User: The target is single-stranded DNA-binding protein from Staphylococcus epidermidis: MLNKIVIVGRMTKDAQIYEKEDNKIATFCVATERNYKDDNNEISTDYLLCKAFGKTATNIEKYTSQGTLVGITGQMRSRKYEKEGQTHFVTELYVETIKFMSPKNKNNETPSDNQFENNTYQPDDLEIIHI

The starting nanobody, numbered sequentially rather than by an antibody scheme, is: QLQLQESGPGLVKPSETLSLTCTVSGGSVFEPYVAWGWIRQPPGKGLEWIGHILFVNSTNYNPSLENRVTISVDTSKNQFSLKLSSVTAADTAVYYCARDDINDPEKSHRGQGTLVTVSS

In silico complex, binder last:
């Protein structure tokens, strides 16, 4: 069966990192702009939930932060979660490969805290650096 | 420290729209893998889940309320809100806003609650 996705976009915040049974897991969101304008003459942004495991998760923790430009290949997967006795579904990108297309942080970057989380995120607000 | 604070009118007339806002501090409503939700407790009864919004645009509502409920997010004010239309006395309850991490579904954080009375 065919199930492959390829995206380039920016991380909306630092990845959440945790371990489960000796497996490192990274969860994060990538913002990617559509290449066309909507009915209001504005470019829409898609926000894609992403999950990575093992060494890929370790590298995401090490090399990415809010605003990092990444190229990702993977598969879309659906899973269940329960809340108050009801079943809900979430669709997320399981990362197979990731390319870090901008640096994590600059030396004089402001401390990460809830102030960055209050800002509107847009991919073109971020610096792009070739490595 | 993450804090959730409900606000809105404590008295609403029947047939009108109940409107509440939850202000988030110590965190961001623009947070992946987090559901921002509303629950209520009518007098003398258990907690009832109203609904939630996952991230900024994926909503789920209690089927018994879904025709009357809207949950939305305002990222610029770091708030999310509840609108419940066509209220009756049965909608009198303490209303709580809540934050759930869907990667750890066993736990939630919730506000202190606000009483909303529906009365003529």
């Amino acid at each position: 069966m065919l199930n492959k996705i390829v995206i380039v976009g920016r991380m909306t915040k630092d990845a959440q990192i945790y371990e489960k049974e000796d497996n490192k897991i990274a969860t994060f969101c990538v913002a990617t702009e559509r290449n066309y304008k909507d009915d209001n003459n504005e470019i829409s942004t898609d926000y894609l939930l992403c999950k990575a495991f093992g060494k890929t998760a370790t590298n995401i923790e090490k090399y990415t932060s809010q605003g990092t430009l990444v190229g990702i290949t993977g598969q879309m997967r659906s899973r269940k979660y329960e809340k108050e006795g009801q079943t809900h579904f979430v669709t997320e990108l399981y990362v197979e490969t990731i390319k870090f297309m901008s640096p994590k942080n600059k030396n004089n970057e402001t401390p990460s805290d809830n102030q960055f989380e209050n800002n509107t995120y847009q991919p073109d607000d971020l610096e792009i650096i070739h490595i | 420290q993450l804090q959730l604070q409900e606000s809105g009118p404590g008295l609403v007339k029947p047939s009108e729209t109940l409107s509440l806002t939850c202000t988030v501090s110590g965190g961001s409503v623009f947070e992946p893998y987090v559901a921002w939700g509303w629950i209520r407790q009518p007098p003398g009864k258990g907690l009832e889940w109203i609904g939630h919004i996952l991230f900024v645009n994926s909503t789920n509502y209690n089927p018994s309320l879904e025709n009357r409920v809207t949950i939305s997010v305002d990222t610029s004010k770091n708030q999310f809100s509840l609108k419940l239309s066509s209220v009756t006395a049965a909608d009198t309850a303490v209303y709580y806003c809540a934050r759930d991490d869907i990667n750890d579904p066993e736990k939630s954080h919730r506000g202190q609650g606000t009483l909303v009375t529906v009365s003529s």

Reply: All structures and binding effects discussed here are computed, not measured.

User: In CDR1, Phe30 rests against the target's Thr12 and Tyr47. Can I order F30E without worrying about losing binding?

Reply: No, predicted binding drops sharply, and the mutant cannot be placed reliably on the target. A charged carboxylate is probably a poor substitute for an aromatic ring on this patch.

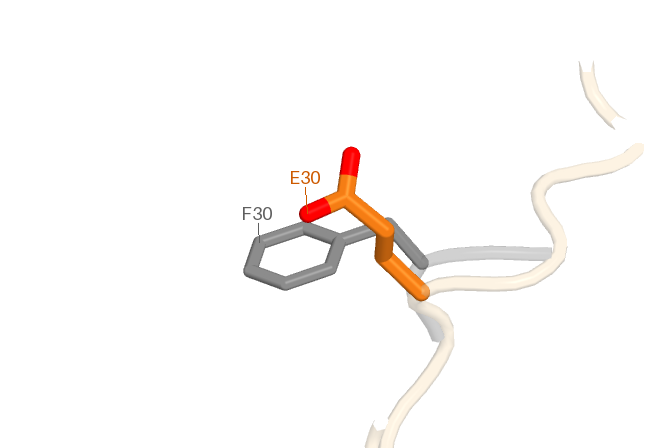
F30E with the parent overlaid on the mutant's pose, old side chain gray and new orange; target residues, otherwise blue, are too distant to appear. These views use one predicted model apiece and draw its polar contacts as dashes; the text goes by what most predictions agree on, which may be fewer bonds.

User: Asn60 in CDR2 contacts the target's His88. Is N60S worth synthesizing if my goal is tighter binding?

Reply: Probably not; predicted binding looks unchanged. The shorter serine only grazes His88, which suggests that this contact contributes little.

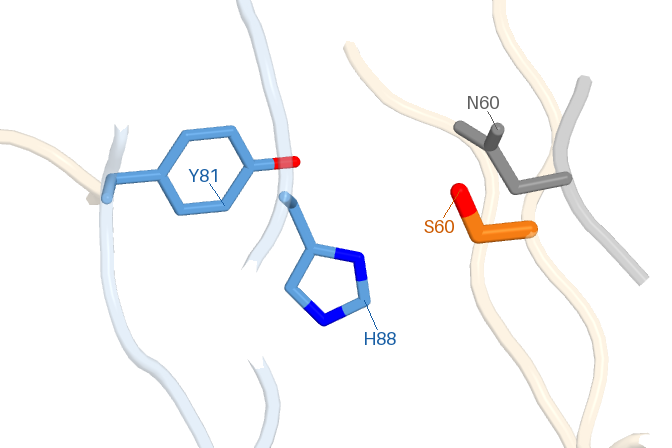
N60S with the target's Tyr81 and His88.

User: Phe30 meets the target's Thr12 and Tyr47, while its CDR1 neighbor Pro32 meets target Lys13, Phe28 and Cys29. If we introduce F30V+P32I, should we expect the binder to improve?

Reply: No, expect a steep decline, with no dependable binding geometry. Losing the aromatic surface, proline's rigidity or both could be responsible; the pair does not separate these effects.

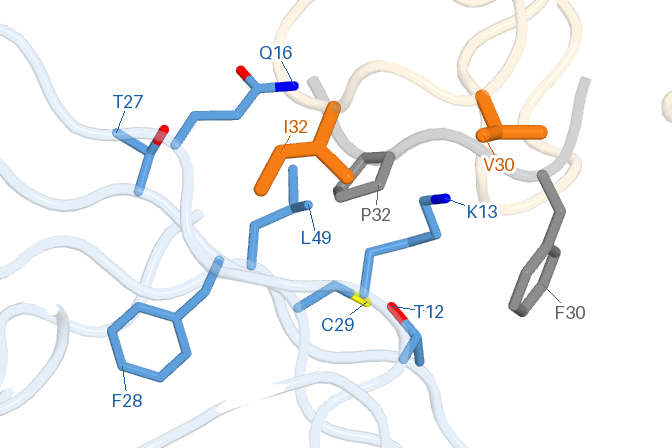
F30V+P32I with target residues including Thr12, Lys13, Phe28 and Cys29.

User: Ile102 in CDR3 lies against the target's Tyr81 and Val90. Does I102M hurt binding?

Reply: No, modelled binding is essentially unchanged. Methionine keeps both contacts, so either hydrophobic side chain seems to fit. Its backbone gains a hydrogen bond to target Arg79, while the binder's His52 loses one to Tyr81.

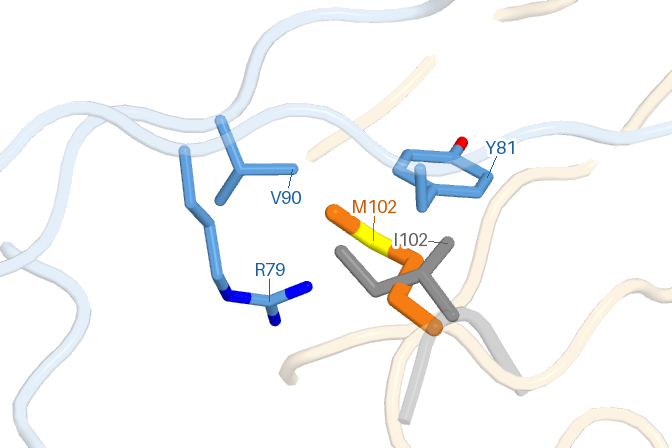
I102M with the target's Arg79, Tyr81 and Val90.

User: Phe55 in CDR2 touches the target's Cys29 and Tyr47. Which binds more tightly, F55I or the parent sequence?

Reply: Neither; they are predicted to be equivalent. Isoleucine makes no lasting contact, but the binder shifts, bringing its Val56 against target Tyr47 and its Leu54 against target Tyr81, which may compensate.

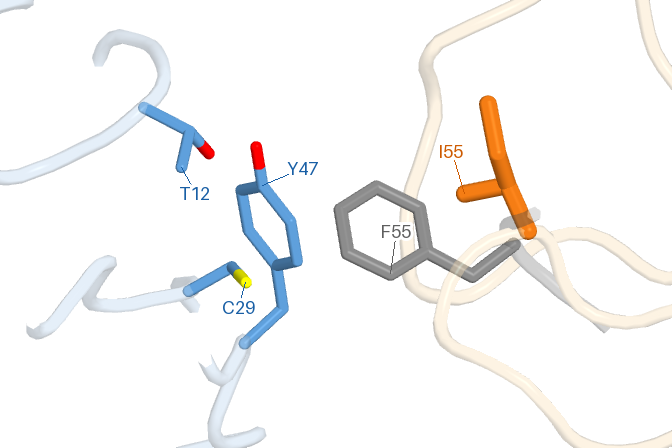
F55I with the target's Thr12, Cys29 and Tyr47.

User: The binder's Asn60 contacts target His88, and Asn103 in CDR3 hydrogen-bonds to target Tyr18 and Arg79. True or false: N60Y+N103D strengthens binding.

Reply: False; computed binding is essentially unchanged. Tyr60 keeps the His88 contact and hydrogen-bonds to the target's Phe89 backbone, while Asp103 forms salt bridges with target Lys51 and Arg79. The cost of stripping water from those charges may cancel the gain.

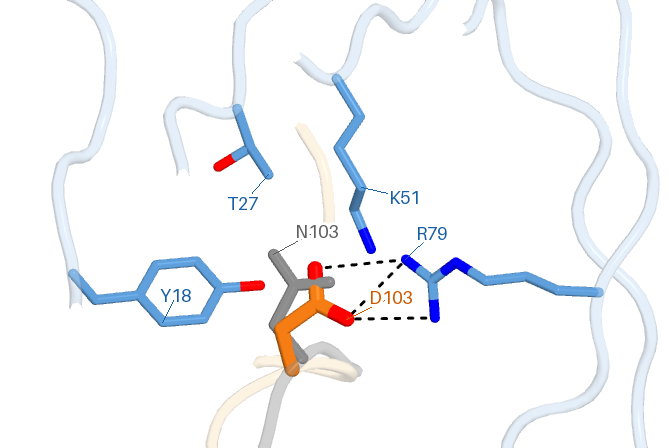
N103D with the target's Tyr18, Thr27, Lys51 and Arg79.

User: Ser108 in CDR3 has no stable contact with the target. Can I order S108D without risking binding?

Reply: Yes, binding is predicted to improve greatly, and this mutant becomes the parent sequence. Asp108 takes over the salt bridge to target Lys83 from the binder's Asp100. The binder's Asp101 backbone also hydrogen-bonds to that lysine, and framework Ile39 reaches target Glu84. Position 108 seems to present a negative charge to Lys83 particularly well.

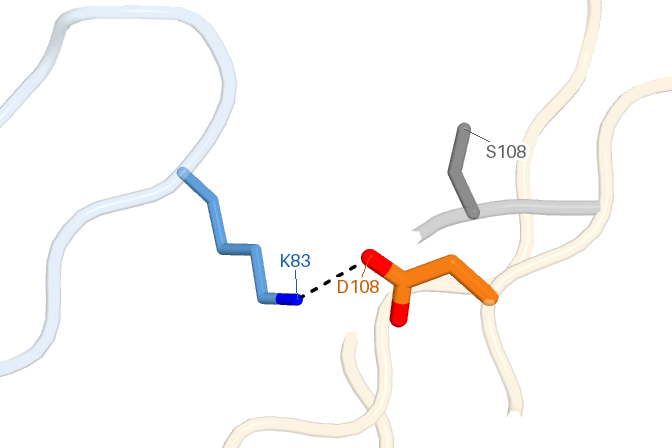
S108D with the target's Lys83.

User: Val56 in CDR2 makes no consistent target contact in this parent sequence. Is V56K worth making for tighter binding?

Reply: No, it is predicted to bind worse. Lys56 reaches the target's Tyr47, and CDR1 gains contacts too, so the contacts do not explain the decline.

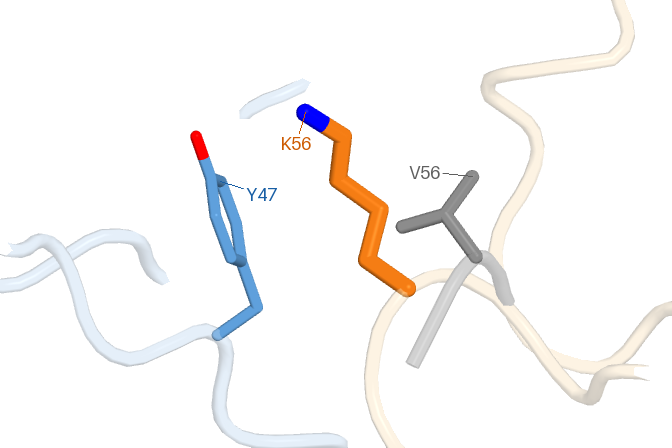
V56K with the target's Tyr47.

User: His52 in CDR2 touches the target's His88 and Tyr81, hydrogen-bonding to the latter. Should we expect an improvement from H52Q?

Reply: No, expect no meaningful change. Glutamine hydrogen-bonds to both residues, but the binder's Ile39 and Asp101 lose their links to target Glu84 and Lys83, possibly an even trade.

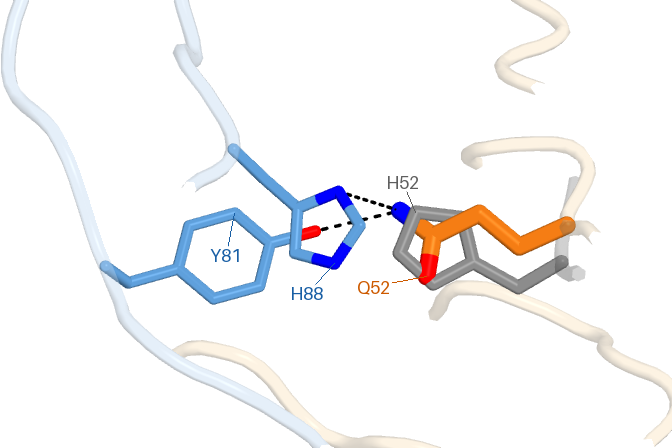
H52Q with the target's Tyr81 and His88.

User: Asp100 in CDR3 lies against target Lys83, near the like-charged target Glu84, while the binder's Val56 has no steady partner. Does V56K+D100E hurt binding?

Reply: Yes, it hurts predicted binding badly. No trustworthy pose emerges, so contacts cannot say why. V56K alone costs less, suggesting that D100E adds to the harm in this combination.

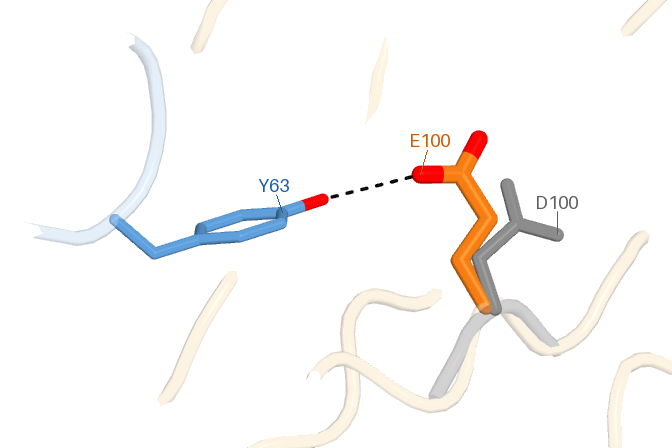
D100E with the parent overlaid on the mutant's pose, showing the target's Tyr63.

User: Asn57 in CDR2 only brushes target Tyr47, and the binder's Asp100 still sits by target Lys83 and Glu84. Compare N57I+D100E with the parent sequence: which binds more tightly?

Reply: The mutant, by a slight predicted margin, so it becomes the parent sequence. Ile57 settles against the target's Tyr47 and Leu49, a sensible setting for a hydrophobic side chain. Glu100 keeps the Lys83 contact without the close approach to Glu84, perhaps easing repulsion. Neither mutation can be credited separately.

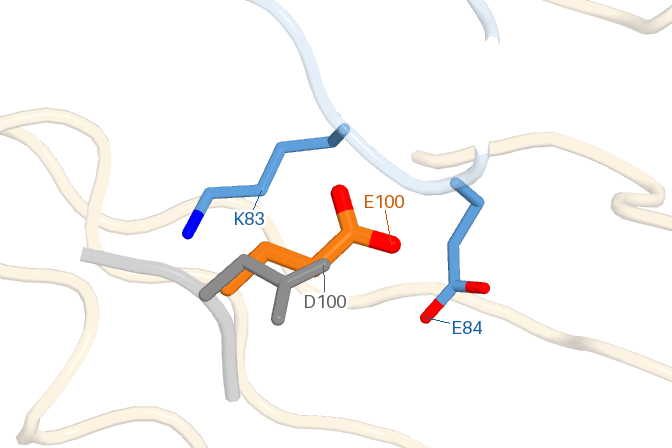
D100E with the target's Lys83 and Glu84.

User: Tyr33 in CDR1 sits among the target's Thr27, Leu49 and Glu92, hydrogen-bonding to Glu92 and the target's Cys50 backbone. True or false: Y33S strengthens binding.

Reply: False; predicted binding gets much weaker. Ser33 hydrogen-bonds to target Thr27 and, through its backbone, target Gln16. It appears too short to fill the ring's space or reach tyrosine's hydrogen-bond partners.

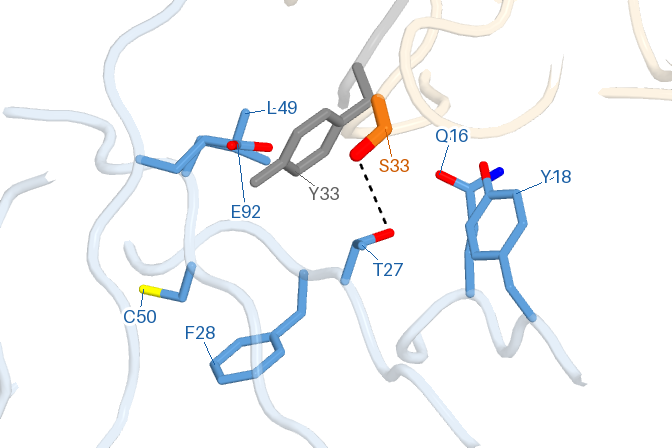
Y33S with target residues including Gln16, Thr27, Leu49, Cys50 and Glu92.

User: In the current parent sequence, Val56 touches the target's Tyr47. Can I order V56K here without losing binding?

Reply: Yes, binding is expected to improve, making this the new parent sequence. Lys56 keeps the Tyr47 contact and the binder's Pro32 gains one with target Phe28, although its Phe55 leaves target Cys29 and Tyr47. These contacts do not clearly explain the reversal. This mutant differs from the earlier V56K+D100E mutant only by N57I, so the lysine's benefit seems to depend on having isoleucine beside it.

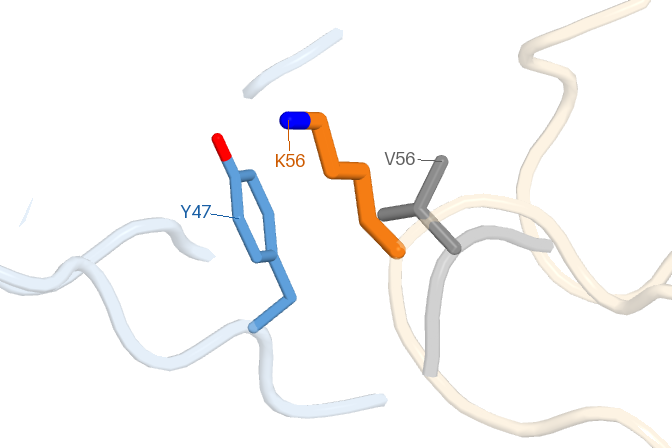
V56K beside the target's Tyr47.

User: In CDR3, Pro105 grazes target Lys83, and Lys107 grazes target Gln16 and Tyr18. Is P105Y+K107N worth synthesizing for tighter binding?

Reply: No, it is predicted to bind worse. Tyr105 lies against the target's Tyr81 and Lys83 and hydrogen-bonds to its Glu82 backbone, while Asn107 stays peripheral. The binder's Asn103, however, loses its hydrogen bond to target Arg79. That loss, a looser loop or the missing charge might outweigh the gains.

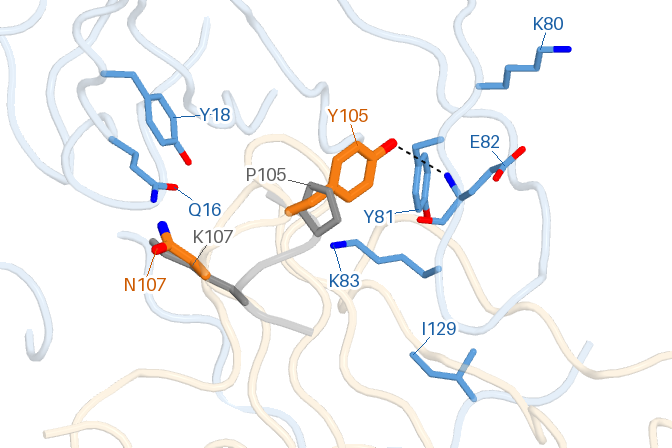
P105Y+K107N with target residues including Gln16, Tyr18, Tyr81, Glu82 and Lys83.

User: Which design is best overall?

Reply: The one carrying V56K+N57I+D100E+S108D, which is predicted to bind far better than the start: QLQLQESGPGLVKPSETLSLTCTVSGGSVFEPYVAWGWIRQPPGKGLEWIGHILFKISTNYNPSLENRVTISVDTSKNQFSLKLSSVTAADTAVYYCAREDINDPEKDHRGQGTLVTVSS

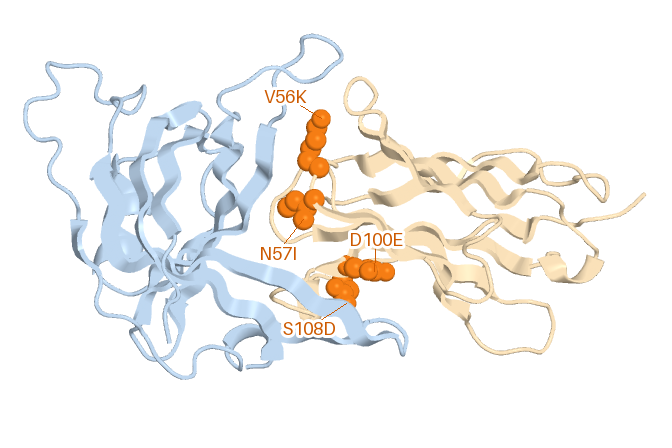
The final complex, with the target pale blue, the binder pale orange and side chains that differ from the start as orange spheres.

User: What does this target want from a binder?

Reply: The predictions favor aromatic CDR1 anchors on a site made mostly of strands: Phe30 against target Thr12 and Tyr47, and Tyr33 reaching target Cys50 and Glu92. They also favor an acidic residue at binder position 108 to pair with target Lys83. In CDR2, they favor Lys56 against target Tyr47 with hydrophobic Ile57 against target Leu49, in a binder that also carries Glu100.

Binder position 102 accepts either isoleucine or methionine against target Tyr81 and Val90. The mutations at binder positions 52, 55, 60 and 103 make little predicted difference, even when they add hydrogen bonds or salt bridges.

The predictions argue against glutamate at binder position 30, serine at 33, the pairs F30V+P32I and P105Y+K107N, and Lys56 while its neighbor is still Asn57.